The target is Spermatogenesis-associated protein 20-like TRX domain-containing protein.

Its sequence: MTNRLAREPSPYLRQHADNPVDWYPWGDEAFRKAREEDKPLFVSVGYATCHWCHVMERESFGDDEAAALLNDVCVPVKVDREERPDVDGLLMAVSQVMNGSGGWPLNVLLTPAGLPFFAATYLPKRDLRACLWS

Our starting minibinder: NPVDLTGMTLDEANLALARLMIAFYRARDQHTEEDYEDAIADFRDEAERNGWRLIRLGPGLPQLERQ

Predicted complex (target, then binder):
């Protein structure tokens, strides 16, 4: 069964349509869900030709156990930087301020009000699980 | 001191906005949501004076674009 990204015009987003992660595109629906369920948003930014974005997709977002944890503790949001360079630019700035660096895939946690409190680039599955448990 | 966006590139302005957002998260026990909204409104006014438009795509998330 596919998720809601299957209907998105971005080829990068459609590549994630078969992930067990309950992905939202960037938009009001994701933030409303986050507010209603009192959960952070897990925002992952990448692009179609990004090697490490595809590695993370196969290793973590395609893994049933990791996806179940993501779906349980947050509202997962996938962003194509080529479609939303404005979102990419701001979240990259967050990574630069927090970590002194950035890159893709870029993973950011936001409060339901949109305030960032975590940023990291590529995370292997173990590190992703540790991030979500904290 | 208030943020001064004069002469900034988009990347520099995004850094200033990111710093504001991170600071509000870190001081969240000391501020209301109204305090954050007021700070964002002030940032919006400064951005507009410097040729950017501050928009929202979803509740509480500001974004910059060139006018």
């Amino acid at each position: 069964m596919t998720n809601r990204l299957a209907r998105e015009p971005s080829p990068y987003l459609r590549q994630h349509a078969d992930n067990p992660v309950d992905w939202y595109p960037w938009g009001d629906e994701a933030f409303r869900k986050a507010r209603e369920e009192d959960k952070p948003l897990f925002v992952s930014v990448g692009y179609a030709t990004c090697h490490w974005c595809h590695v993370m997709e196969r290793e973590s977002f395609g893994d049933d156990e990791a996806a179940a944890l993501l779906n349980d503790v947050c509202v997962p949001v996938k962003v194509d930087r080529e479609e939303r360079p404005d979102v990419d630019g701001l979240l990259m700035a967050v990574s630069q301020v927090m970590n002194g660096s950035g890159g893709w895939p870029l993973n950011v946690l936001l409060t339901p009000a949109g305030l960032p409190f975590f940023a990291a680039t590529y995370l292997p599955k173990r590190d992703l699980r540790a991030c979500l448990w904290s | 001191n208030p943020v001064d966006l004069t002469g900034m590139t988009l990347d520099e302005a995004n850094l200033a906005l990111a710093r504001l957002m991170i600071a509000f998260y870190r001081a969240r026990d000391q501020h209301t949501e109204e305090d954050y909204e007021d700070a964002i409104a002030d940032f919006r006014d400064e951005a507009e004076r410097n040729g950017w438009r501050l928009i929202r795509l979803g509740p509480g998330l500001p974004q910059l674009e060139r006018q």

Nothing here is measured: the structures are computed, and each mutation's effect is inferred from how a prediction model scores the interface.

Trial 1 makes N14R, R19D and F24Y in the binder's first helix, where N14 grazes target G89, L90 and A93, R19 rests on target V97, and F24 meets target L115. The predicted effect is negative. R14 settles against G89 and D19 still reaches V97, but Y24 has no lasting partner. Losing that nonpolar contact may contribute, though the mutations cannot be separated. The starting design remains the template, our running best, which changes only when a trial improves on it.

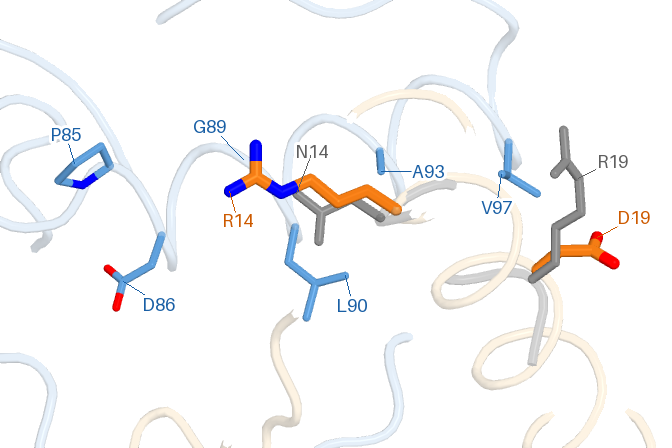
N14R and R19D near target G89, L90, A93 and V97, with old side chains gray, new ones orange and target residues blue. Throughout, dashed lines are the polar contacts of just the one model drawn; some don't hold up in repeat predictions, and the text doesn't count them.

Trial 2 combines M21V, Y25M and the loop mutation G60F. On the target, M21 touches L90 and P116, Y25 covers T111, L115 and F117, and G60 skims A113 and G114. This is a poorer predicted binder. V21 keeps only P116, M25 retains the tyrosine's partners, and F60 forms a backbone hydrogen bond with A113. Perhaps flexible methionine covers its patch less well than an aromatic ring.

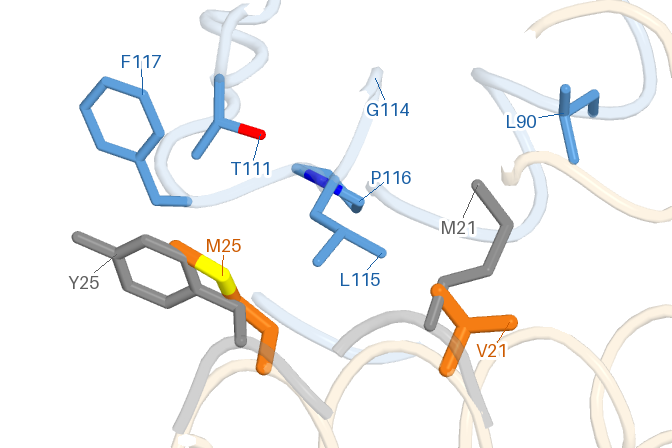
Y25M and M21V beside target L90, T111, L115, P116 and F117.

Trial 3 is P62F, in the second strand, where the proline only brushes target L90. The calculation favors it, and it becomes the template. Phenylalanine hardly touches L90 either, but its surroundings shift: binder L57 gains a backbone hydrogen bond to target W26 and contact with target D86, while binder G58 loses its bond to target D28. Proline restricts the backbone, so replacing it may let the strands settle differently.

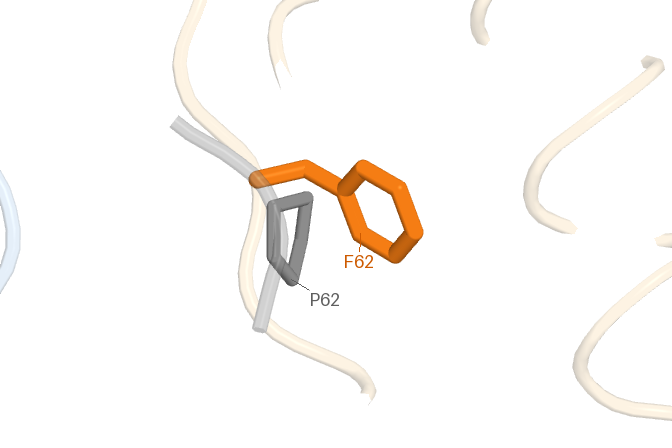
P62F, with no target residue close enough to be drawn.

Trial 4 tries L15M and L61R. From the first helix, L15 touches target A93 and Q96; from the second strand, L61 sits among target W26, F31, L90 and G114. The pair is predicted to diminish binding. M15 adds target V97, while R61 leaves L90 and G114 and forms a salt bridge with target D28. Binder L57 also loses its hydrogen bond. The new charge pair probably fails to repay the lost hydrophobic packing.

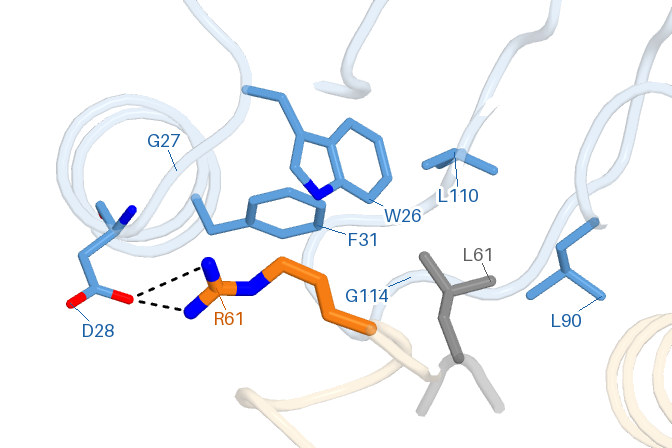
L61R among target W26, D28, F31, L90 and G114.

In trial 5 we have A18M, Y25V and R26Y, all in the first helix. A18 lies against target A93 and V94, Y25 covers target T111, L115 and F117, and R26 has no regular partner. The predicted effect is strongly negative. The model cannot place the binder reliably, so crowding at position 18 and the missing ring at 25 are only possibilities.

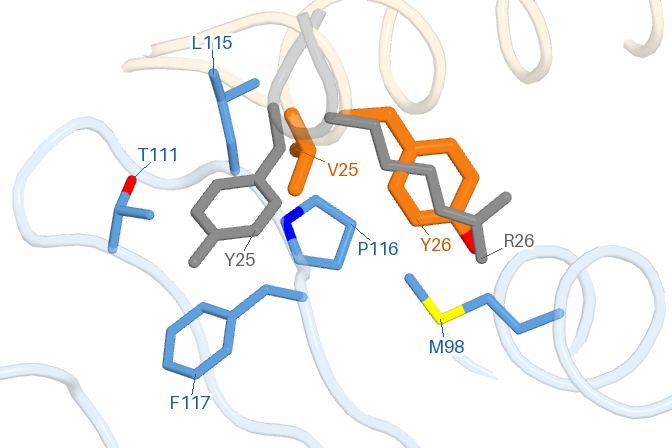
Y25V and R26Y with target M98, T111, L115 and F117.

Trial 6 pairs Y25V with Q63D. Y25 covers that same patch, and Q63, in the second strand, hydrogen-bonds to the backbone of target D86. By the score, the result is far inferior. V25 no longer reaches target T111, and D63 stays against D86 without the bond. Shorter reach and neighboring negative charges could both be costly.

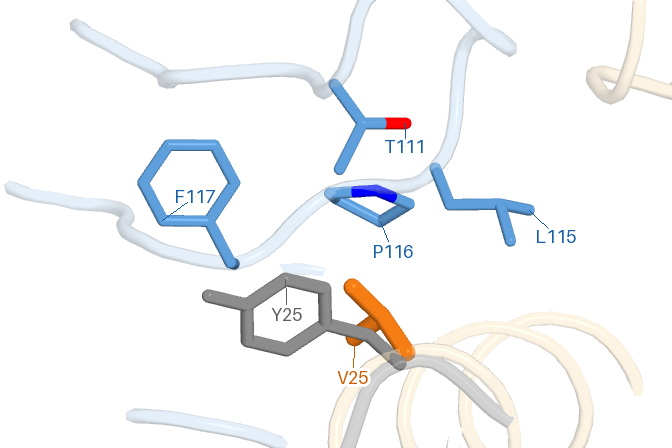
Y25V facing target T111, L115, P116 and F117.

Trial 7 makes A18G and R19K, where the alanine meets target A93 and V94 and the arginine meets target V97. The calculation strongly disfavors this. K19 preserves its contact, but G18 loses both partners and merely grazes V97. Glycine is the likelier cause, since it removes a fitted methyl group and tends to loosen helices.

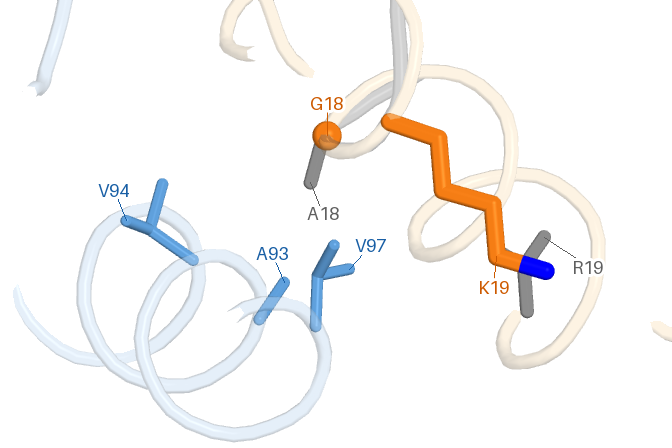
A18G and R19K opposite target A93, V94 and V97.

Trial 8 brings L15K, M21Q and H31Y. L15 contacts target A93 and Q96, M21 contacts target L90 and P116, and the binder's loop residue H31 has no stable partner. We get a much poorer predicted binder. K15 hydrogen-bonds to Q96 and reaches target V97 but leaves A93, Q21 keeps only P116, and Y31 stays unengaged. Polar side chains plausibly suit this largely nonpolar surface badly, even with a new hydrogen bond.

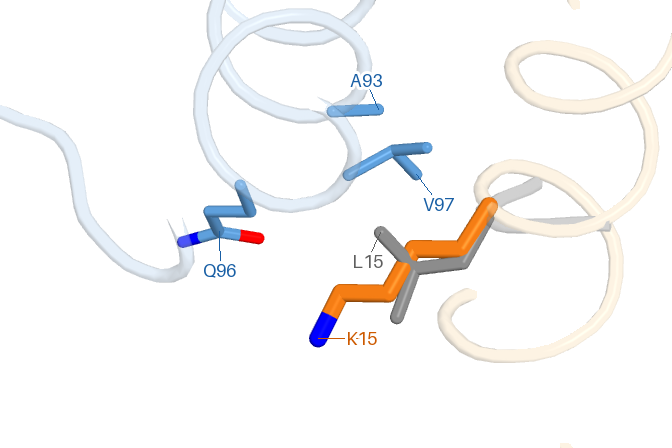
L15K alongside target A93, Q96 and V97.

Trial 9 combines A18V, Y25V and Q63N. On the target, A18 touches A93 and V94, Y25 spans T111, L115 and F117, and Q63 bonds to the D86 backbone. The design is inferior by the score. V18 adds target V97, N63 preserves the bond, and V25 trades T111 for target P116. The setback is smaller than in trial 6, possibly because asparagine keeps the bond and adds no charge.

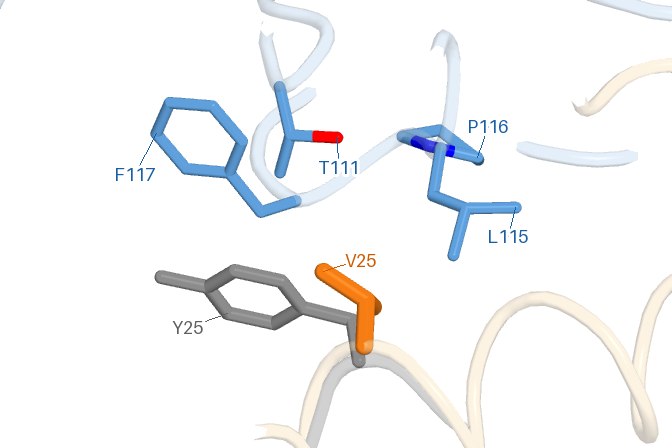
Y25V beside target T111, L115, P116 and F117.

Trial 10 makes R19Y and Q63H, replacing the arginine on target V97 and the glutamine bonded to target D86. The predicted effect is neutral, so the template stays. Y19 still meets V97, while H63 gives up the bond and lies against target G89 and L90. That hydrogen bond appears to be replaceable.

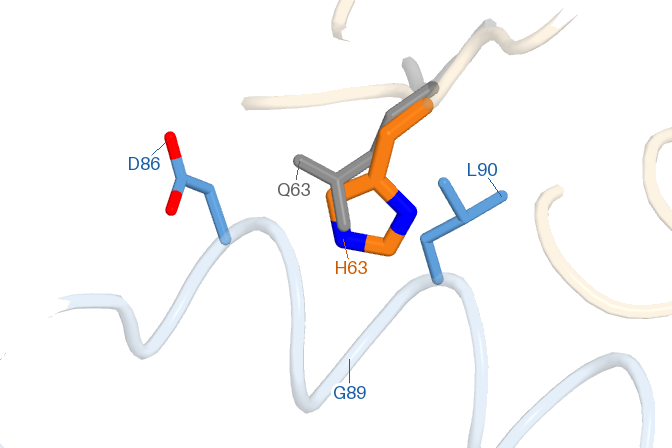
Q63H near target D86, G89 and L90.

Trial 11 pairs M21A with Q63R. M21 touches target L90 and P116, and Q63 again starts out bonded to target D86. Together they are predicted to boost binding, and both enter the template. A21 keeps P116, while R63 lies along target G89 and L90 and hydrogen-bonds to the G89 backbone. Binder L57 and L61 gain target V87 and L110, respectively. Arginine's reach may help, and alanine may make room for those leucines.

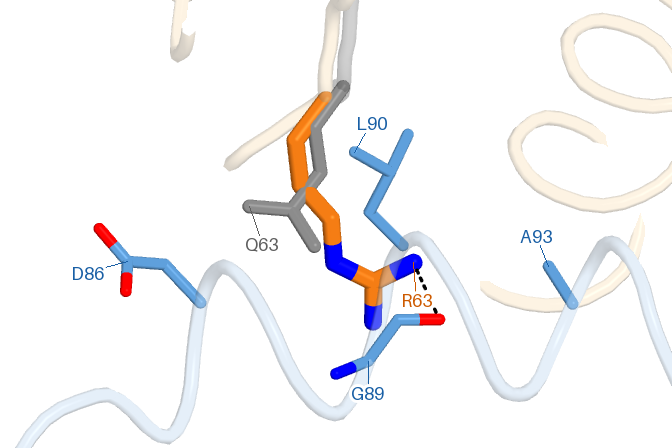
Q63R with target D86, G89, L90 and A93.

Trial 12 makes A18Y, I22P and L61I. On the target, A18 faces A93 and V94, I22 faces V94, V97 and M98, and L61 nestles among W26, F31, L90, L110 and G114. The combination is heavily disfavored by the calculation. No dependable binding arrangement emerges. Proline could disrupt the first helix, tyrosine could crowd the interface, and isoleucine could fit its pocket differently.

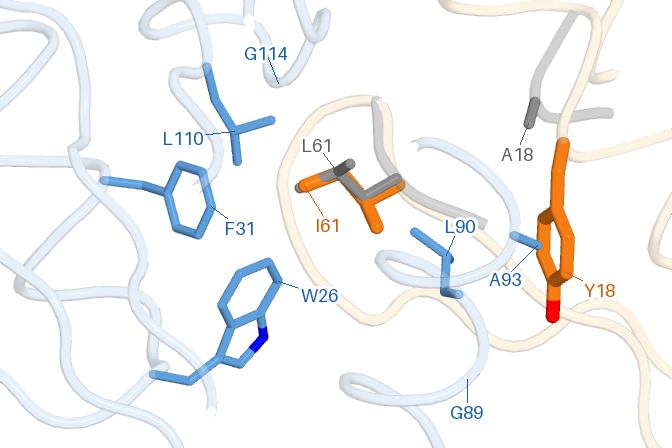
L61I and A18Y with target W26, F31, L90, A93 and L110.

Trial 13 is A18W alone, at the alanine facing target A93 and V94. Predicted binding diminishes sharply. The model again finds no trustworthy placement, and here a single mutation is responsible. The binder and target helices probably approach too closely to admit a large ring.

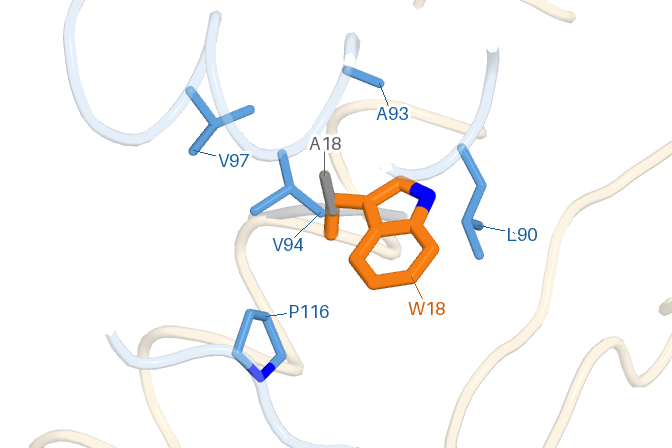
A18W amid target L90, A93, V94, V97 and P116.

Trial 14 is P59F, in the loop between the strands, where proline rests on target F31. The result is far inferior by the score. F59 keeps F31 and adds target R35, so the contacts do not explain the drop. The ring may simply fit this turn awkwardly.

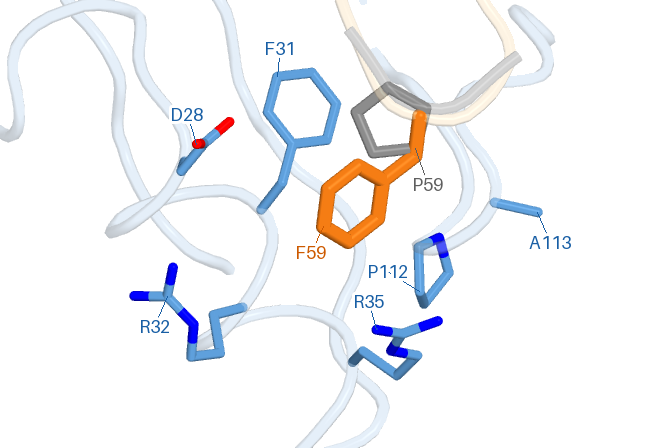
P59F near target D28, F31, R35 and A113.

Trial 15 introduces L15Q, Y25L and E33D. On the target, L15 now touches A93, Q96 and V97, Y25 covers T111, L115 and F117, and E33, from the second helix, skims A113. This is a far poorer predicted binder. Q15 loses Q96, D33 has no persistent contact, and L25 keeps the tyrosine's partners. Binder A21 and L61 also slip from target P116 and L110, respectively, suggesting a wider disturbance of the fit.

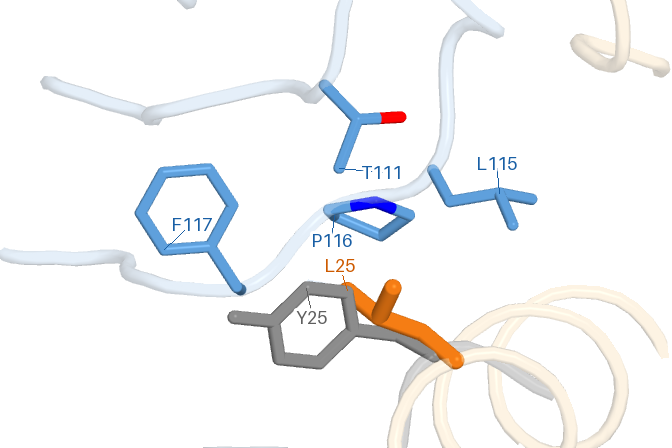
Y25L against target T111, L115, P116 and F117.

Trial 16 tries L15K, A21M and R63W. L15 meets target A93, Q96 and V97, A21 meets target P116, and R63 lies along target G89 and L90, bonded to the former. The predicted effect is negative. K15 again loses A93, M21 gains no partner, and W63 exchanges the hydrogen bond for contact with target D86. As in trial 8, lysine is a plausible liability, though it never appears alone.

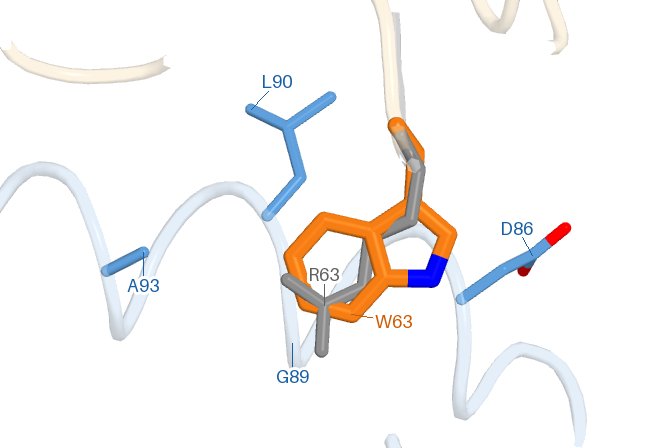
R63W beside target D86, G89, L90 and A93.

Trial 17 combines P59E, F62Y and R63W. On the target, P59 touches F31, F62 brushes L90, and R63 engages G89 and L90. The calculation sees little difference, and the template stands. E59 keeps F31, adds target A113 and forms a salt bridge with target R35. Y62 remains peripheral, and W63 covers target D86, G89 and L90. Gains and losses may cancel, but neither the proline nor the arginine looks indispensable.

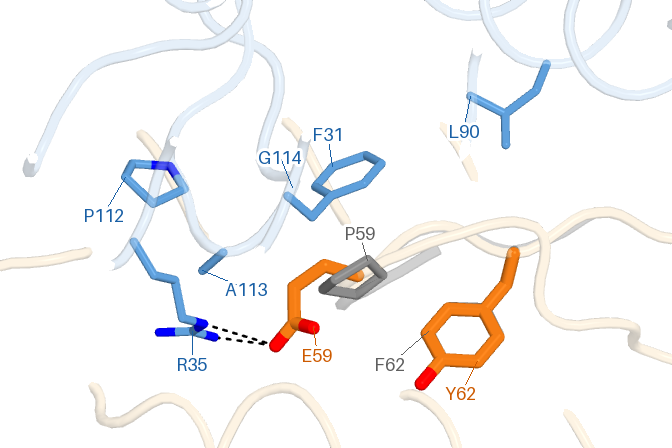
P59E and F62Y with target F31, R35, L90 and A113.

Trial 18 makes W52F and R56Y in the first strand and R66E in the second. None of the old residues consistently touches the target. The design is superior by the score and becomes the template. Y56 only grazes target D28, and F52 and E66 stay unengaged, so direct contacts explain little. Elsewhere, binder F24 regains target L115 and binder E33 settles on target A113, which suggests an indirect adjustment of the fit.

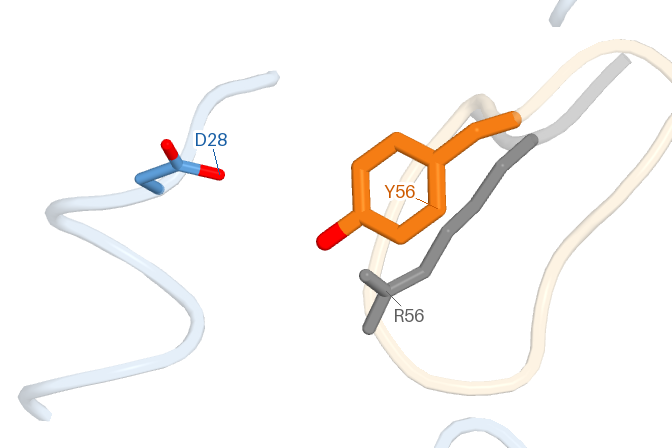
R56Y near target D28.

That template is the best design overall, carrying M21A, W52F, R56Y, P62F, Q63R and R66E. It is a far better predicted binder than the start, with a confidently modelled interface.

Its sequence: NPVDLTGMTLDEANLALARLAIAFYRARDQHTEEDYEDAIADFRDEAERNGFRLIYLGPGLFRLEEQ

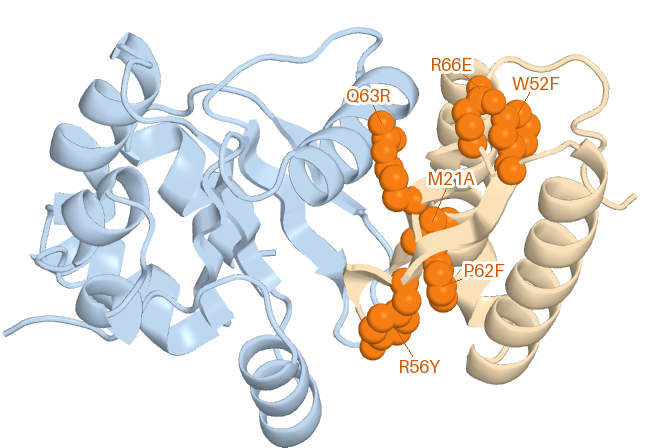
The whole final complex, target pale blue and binder pale orange, with side chains that differ from the start as orange spheres.

So what does this target want? The predictions favor a largely nonpolar helix face, with binder L15, A18 and I22 against the target helix from A93 to M98. They favor alanine at 18 and accommodate it at 21, beside target P116. Tyrosine looks preferable at 25, over target T111, L115 and F117, although its replacements always came with other mutations. Binder F24 and Y36 add aromatic cover for target L115.

On the strands, the predictions favor leucine at 57, with its backbone bonded to target W26, leucine at 61 in the pocket of target W26, F31, L90 and L110, and phenylalanine over proline at 62. Position 63 suits a side chain that reaches target G89 and L90, such as arginine, and binder E33 supplies a salt bridge to target R35.

The calculations argue most directly against tryptophan at 18 and phenylalanine at 59. Less certainly, because the mutations came in groups, they discourage glycine or other large residues at 18, proline at 22, polar residues at 15, arginine at 61, and aspartate at 63 beside target D86.